User: What is the target, and where is its site?

Model: It is a nuclear transport factor 2 family protein from a Chloroflexota bacterium. The site spans several strands and their neighboring loops.

User: The binder is a nanobody, numbered sequentially rather than by an antibody scheme.

Target: MAPLEIDPPTAARAFADAYFNLLRRGADGSLVLSRDHWRLEEATRDTFRFSAREEDAPDLEVRLDDVERLVWDRLPRQQVRSQIRFVLVSGDLWTFSGAVDESALPDRAVAP

Starting nanobody: EVQLVESGGGLVQAGGSLRLSCVASGIIVEDNDMAWYRQPPGNERDWVATIFEDETFYADSVKGRFTVSRDNAKNTLYLQMNSLEPEDTATYYCWDISNDIWGQGTLVTVSS

Computed backbone of the complex, before any changes:
């Protein structure tokens, strides 16, 4: 299944009440992995705010002005989870992997 | 059922080489972002290497000595470890980042 560009309201619904792990790839070629998990707590027209599941992990906030596009990447073949990816204007890529609510997907988004 | 099984660990002298394998079932290694971590005795798990979107990344302590790769026909992730040092002694784990699934680990002991 090809990746689908989605808008912020769709992404907010797709996050639902689930926890996601996060991989951050910097525009400089760096990679930051975390074993922590985040849940979307609040989505406004300006920001997405995430709370960490793990007690000593920091909460996260993403300003939508920093986001170039949002992508839903349903992993092909026998995948348990899928990905919501923030392509940032900086060139950074934030990939949230978890149990996406697929009912949030627009009907026209799925194509062979 | 999704399962990752590491193998290839053992006792090796300093300067030696080992190749670790992580055989996957229930997921397709080619389609997933995957990593190797290690846990030295009495310590926390430390990142070793990652394949992300077909690029490879390495911790500074192993760069130039370790190589991560895939064999898609065998649905297997590999870690080739060369020029082993006693500090490389650890239990090595593969991690399917996309699905947040860990293997059970394989022990590597490097003697002086």
């Amino acid at each position: 299944m090809a990746p689908l560009e989605i808008d912020p309201p769709t992404a907010a619904r797709a996050f639902a009440d689930a926890y996601f792990n996060l991989l951050r790839r910097g525009a400089d070629g760096s990679l930051v992995l975390s074993r922590d998990h985040w849940r979307l707590e609040e989505a406004t027209r300006d920001t997405f705010r995430f709370s960490a599941r793990e007690e000593d992990a920091p909460d996260l906030e993403v300003r939508l002005d920093d986001v170039e596009r949002l992508v839903w990447d349903r992993l092909p073949r026998q995948q348990v989870r899928s990905q919501i990816r923030f392509v940032l204007v900086s060139g950074d890529l934030w990939t949230f992997s978890g149990a996406v609510d697929e009912s949030a997907l627009p009907d026209r988004a799925v194509a062979p | 059922e999704v399962q990752l099984v590491e193998s290839g660990g053992g006792l090796v002298q300093a300067g030696g080489s080992l190749r670790l394998s992580c055989v996957a079932s229930g997921i397709i290694v080619e389609d997933n972002d995957m990593a190797w971590y290690r846990q030295p005795p009495g310590n926390e798990r430390d990142w070793v290497a990652t394949i992300f979107e077909d690029e490879t990344f390495y911790a500074d302590s192993v760069k130039g000595r370790f190589t991560v790769s895939r064999d898609n026909a065998k649905n297997t992730l590999y870690l080739q470890m060369n020029s082993l040092e006693p500090e490389d002694t650890a239990t090595y784990y593969c991690w399917d980042i996309s699905n947040d699934i860990w293997g059970q680990g394989t022990l590597v002991t490097v003697s002086s």

How are candidates judged?

Model: Every structure and binding outcome here is computed, not measured. Each candidate is compared with the baseline, the best design so far.

User: What do the nanobody mutations D33Y in CDR1 and I97F in CDR3 do?

Model: The starting design has no reliable placement, so the old contacts are unknown. Predicted affinity is higher, and both mutations enter the baseline. Y33 rests against target L23 and L31 and hydrogen-bonds to R25. F97 nestles among target N21, L22, L23, L33 and S97, with a backbone hydrogen bond to N21. Aromatic rings plausibly suit this leucine-rich surface, though their contributions cannot be separated.

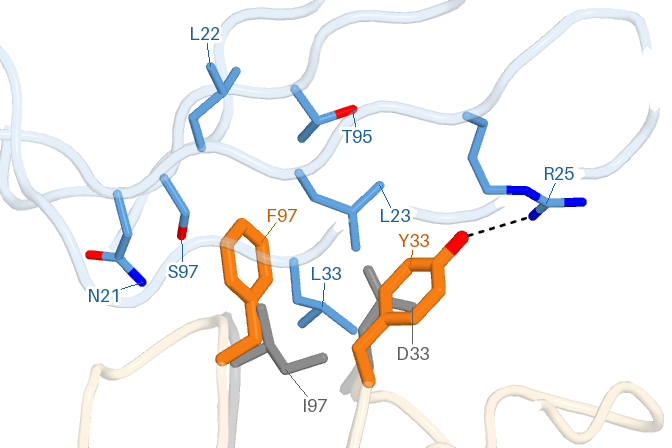
D33Y and I97F near target L22, L23, R25 and L33, with old side chains gray, new ones orange and target residues blue. Here and below, any dashes link polar atoms that lie close in one sampled model; the description keeps to bonds found in a majority of the models.

User: What about Y33V with F97L?

Model: These replace the rings covering the target's leucines. Predicted affinity is far lower, and the baseline stays. No dependable pose emerges, perhaps because the smaller side chains, though hydrophobic, cannot fill the same space.

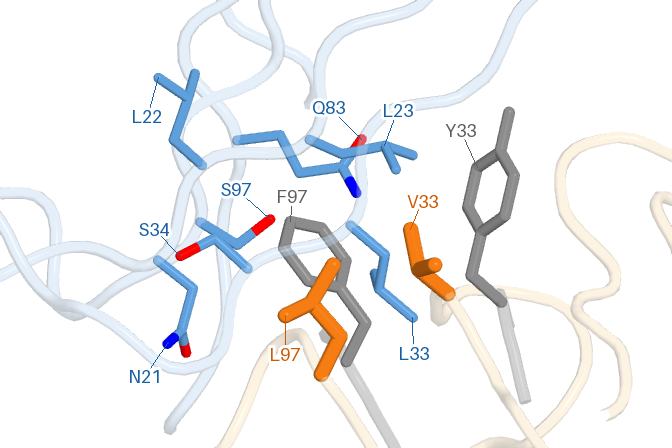
Y33V and F97L near target N21, L22, L23 and L33.

User: And I28D with T50Y?

Model: I28 in CDR1 touches target R77, while T50 in CDR2 meets target L31 and L33. The pair is dropped, with much lower predicted affinity and no trustworthy placement. Tyrosine may crowd the leucines, or aspartate may sacrifice useful packing.

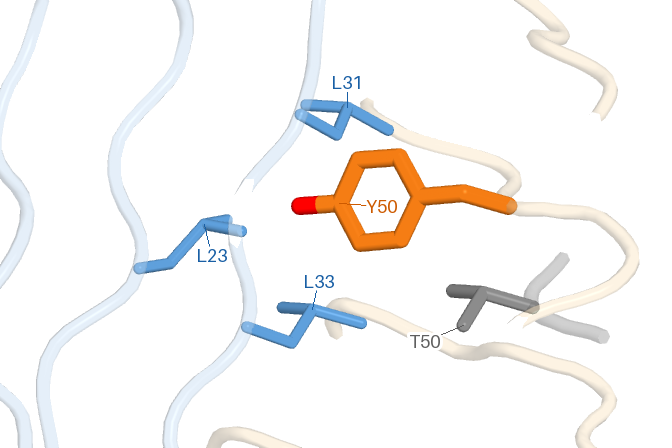
T50Y beside target L23, L31 and L33.

User: How does I27V with F57Y fare?

Model: I27 in CDR1 grazes target Q78, and F57 in CDR2 lies against target L31. Predicted affinity is lower, so neither is kept. The pose is too uncertain for contacts to explain why.

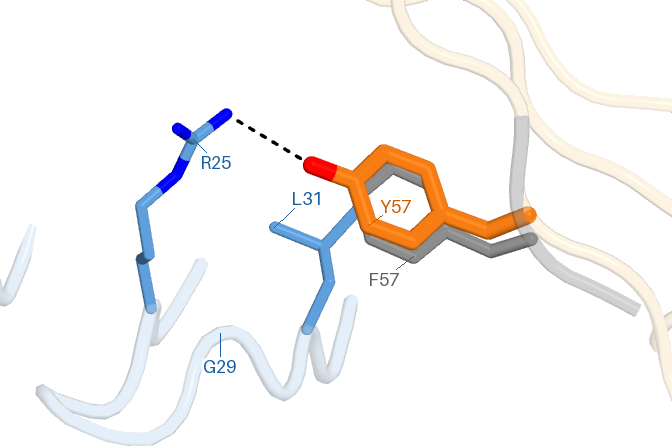
F57Y near target R25, G29 and L31.

User: What happens with D31E and S98G?

Model: D31 in CDR1 touches target P76 and forms a salt bridge with R77. S98 in CDR3 contacts target L75 and hydrogen-bonds to Q83 and, through its backbone, S97. Predicted affinity is about the same, and the baseline stands. E31 retains only the P76 contact, G98 makes backbone bonds to target R81 and S97, and F97 loses its bond to target N21. The new bond may offset the losses, or those contacts may matter little.

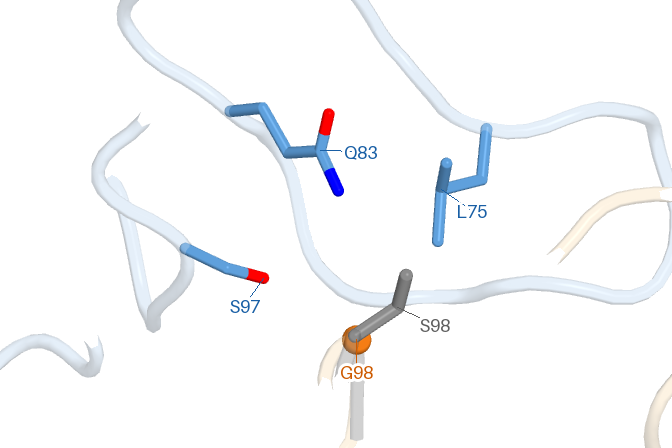
S98G near target L75, Q83 and S97.

User: What about Y33F alone?

Model: Y33 covers target L23 and L31 and hydrogen-bonds to R25. Removing its hydroxyl lowers predicted affinity, so tyrosine stays. The candidate cannot be placed reliably, suggesting that the bond to R25 helps anchor the ring.

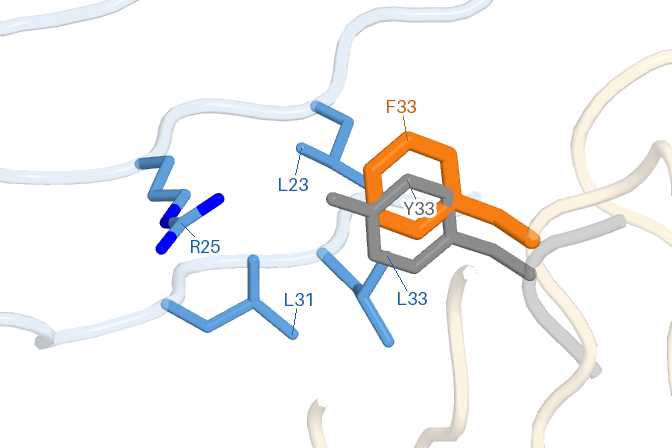
Y33F near target L23, R25, L31 and L33.

User: And S98Y with N99D?

Model: S98 contacts target L75, Q83 and S97, while its neighbor N99 brushes target R81. Predicted affinity hardly moves, and neither is adopted. Y98 lies against target L75 and S97 with a backbone bond to R81, and D99 skims target Q78 and R81. Elsewhere, binder D100 gains a salt bridge to target R53 and binder Y33 gains packing, while binder T50, F97 and D100 lose some. These changes may cancel.

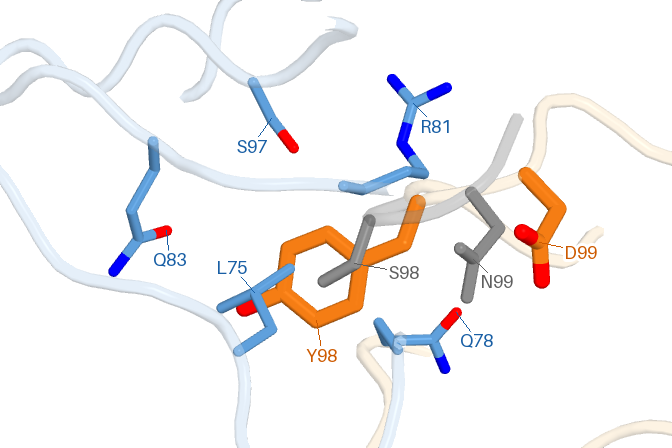
S98Y and N99D near target L75, Q78, R81 and S97.

User: What does F57W do?

Model: F57 rests on target L31. With tryptophan, predicted affinity is higher, making this the baseline. W57 keeps that contact, reaches target R25 and hydrogen-bonds to the backbone of G29. The indole probably helps by offering both a broader surface and an NH donor.

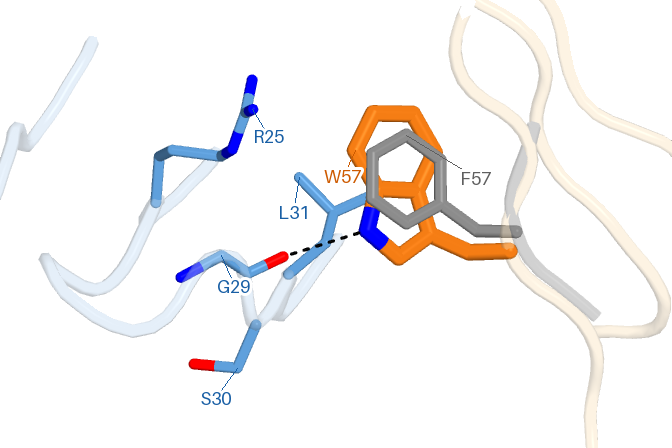
F57W near target R25, G29, S30 and L31.

User: How about I28Y with F52Y?

Model: I28 leans on target R77, while F52 in CDR2 has no persistent target contact. The pair gives higher predicted affinity and is carried forward. Y28 still meets R77, Y52 still lacks a steady partner, and binder D31 gains contact with target P76. A ring may suit arginine's flat charged group, but neither mutation is isolated.

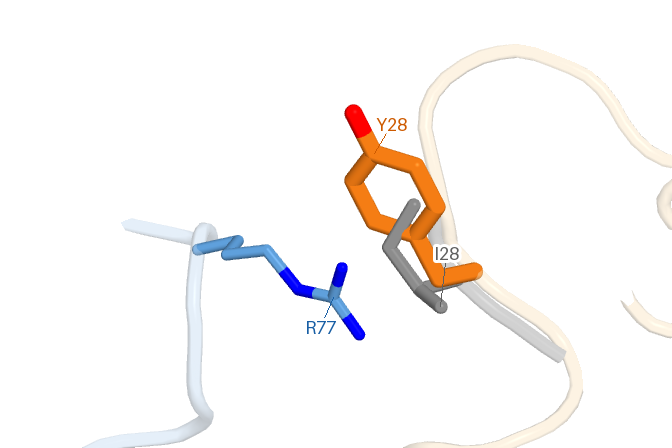
I28Y beside target R77.

User: What about F97T with D100E?

Model: F97 sits among target N21, L22, L23, L33 and S97, and D100 in CDR3 hydrogen-bonds to target H37. Predicted affinity falls far lower, leaving the baseline unchanged. There is no credible pose. Losing the ring is a likely cause, though the longer acid could contribute.

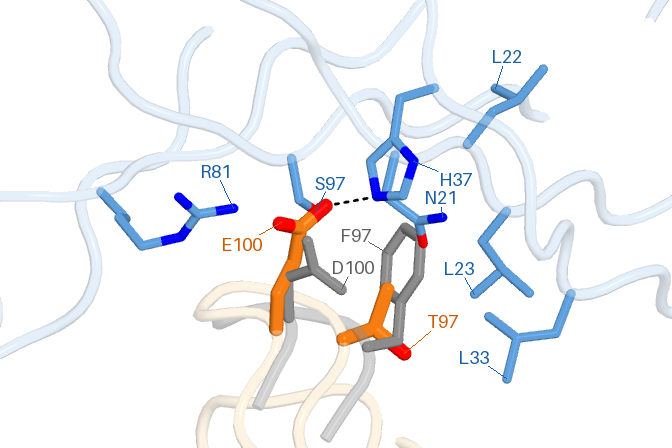
F97T and D100E near target N21, L23, L33, H37 and R81.

User: And V29I with S98N?

Model: V29 in CDR1 makes no lasting target contact. S98 touches target L75 and bonds to R81, Q83 and S97. Predicted affinity is higher, and both join the baseline. I29 has no steady contact either, and N98 keeps only its backbone bond to target S97. However, the Y28 backbone now bonds to target Q78 and Q79, and binder N32 also bonds to Q79. Binder D31 loses its salt bridge to target R77, and N99 loses a backbone bond to target R81. The benefit may be indirect, with CDR1 settling against this target loop.

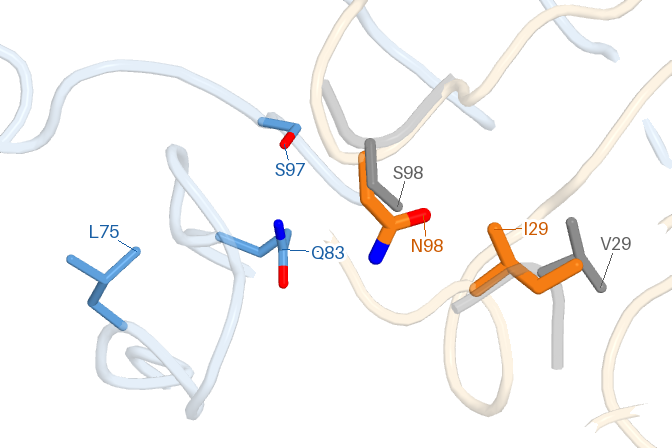
V29I and S98N, with target L75, Q83 and S97.

User: What happens with W57F?

Model: W57 contacts target R25, L31 and the G29 backbone. Reverting it gives far lower predicted affinity, so tryptophan remains. F57 touches only L31. The CDR1 bonds to target Q78 and Q79 also vanish, although N98 picks up target L75, R81 and Q83. Tryptophan may therefore help position the whole nanobody.

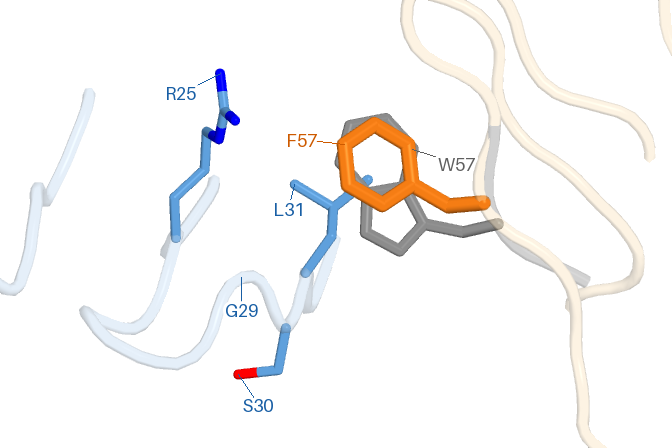
W57F near target R25, G29, S30 and L31.

User: And Y33D with F97I?

Model: Y33 now lies against target L23 and R25, bonding to the latter, and F97 covers the adjoining leucine patch. Predicted affinity is much lower with the starting residues restored, and they are discarded. The placement becomes uncertain again, supporting the idea that the rings act as anchors.

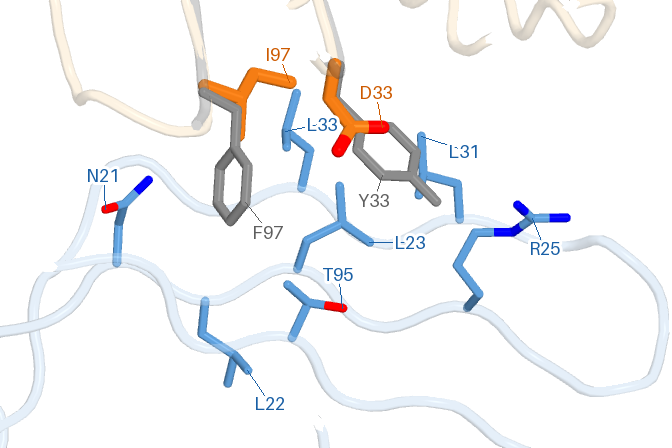
Y33D and F97I, laid onto the earlier design's pose, near target L22, L23, R25, L31 and L33.

User: How does Y33F with D100Y fare?

Model: Y33 engages target L23 and R25. D100 touches target N21, hydrogen-bonds to H37 and forms a salt bridge with R81. This candidate has far lower predicted affinity and is set aside. No reliable pose remains, plausibly because both mutations remove polar links, though added bulk at 100 could also matter.

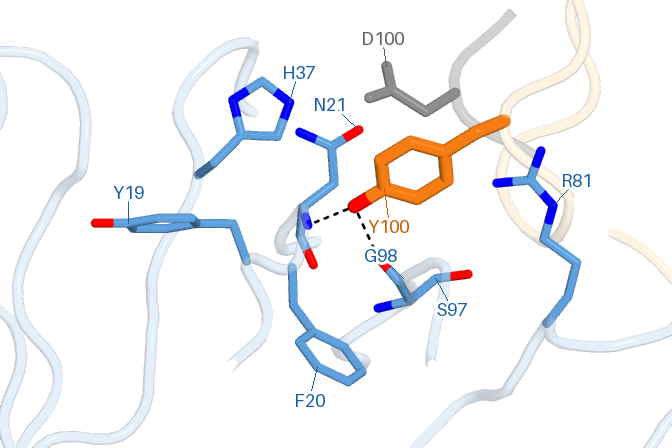
D100Y near target N21, H37, R81 and S97.

User: What about Y28S with W57Y?

Model: Y28 lies along target R77 and Q78, with backbone bonds to Q78 and Q79. W57 meets target R25, G29 and L31. Predicted affinity is lower, and the baseline holds. S28 keeps the backbone bonds and R77 contact but stops packing against Q78. Y57 touches only L31, and binder Y33 shifts its packing from target R25 to L31. Reduced coverage at either mutated position could explain the decline.

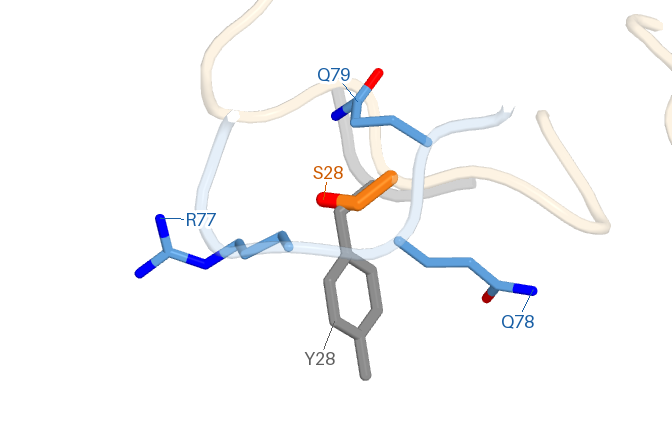
Y28S near target R77, Q78 and Q79.

User: And Y33W with N99E?

Model: Y33 contacts target L23 and R25. N99 hydrogen-bonds to target Q79 and the backbones of V80 and R81, and also rests on V80. Predicted affinity ends up far lower, so neither is kept. W33 covers target L23 and L31 without bonding to R25, and E99 engages target Q78 instead. CDR1 loses its bonds to Q78 and Q79, despite new contacts from binder T50 and N98. Disrupted hydrogen bonding is the likely cost.

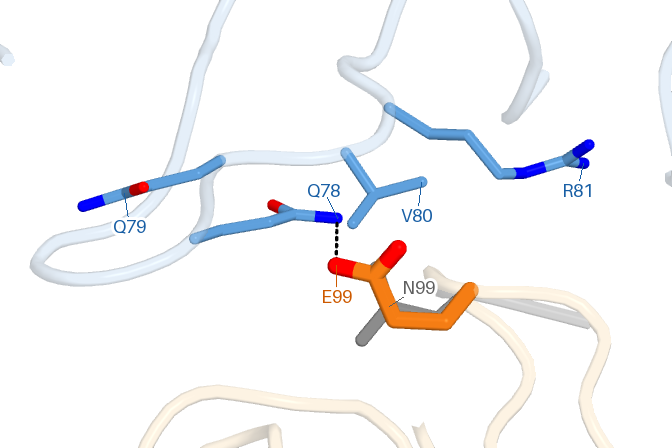
N99E near target Q78, Q79, V80 and R81.

User: Which design is best overall?

Model: The one carrying I28Y, V29I, D33Y, F52Y, F57W, I97F and S98N. Its predicted affinity is far higher than the starting design's, and its interface is modelled with confidence.

Final nanobody: EVQLVESGGGLVQAGGSLRLSCVASGIYIEDNYMAWYRQPPGNERDWVATIYEDETWYADSVKGRFTVSRDNAKNTLYLQMNSLEPEDTATYYCWDFNNDIWGQGTLVTVSS

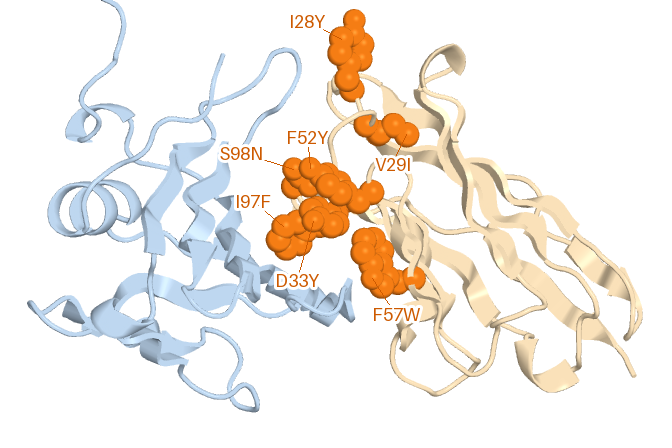
The final complex, with the target pale blue, the binder pale orange and side chains that differ from the start as orange spheres.

User: What does this target want from a binder?

Model: The predictions favor aromatic side chains over the target's leucine-rich strands: phenylalanine at binder position 97, tyrosine at 33 to bond with target R25, and tryptophan at 57 to reach the target G29 backbone. Single mutations support the choices at 33 and 57, while the evidence for 97 comes from pairs.

Around that core, they favor polar partners: binder N32, N99 and the Y28 backbone along the target loop from Q78 to R81, and binder D100 beside target H37 and R81. Binder Y37, W95 and W102 lie against target R35, but their importance is untested. Position 98 appears tolerant of varied side chains.

The predictions disfavor non-aromatic replacements at 33 and 97, removing the hydroxyl at 33, and smaller rings at 57. Bulk at 50, glutamate at 99 and replacements for D100 also warrant caution, although each appears only alongside another mutation.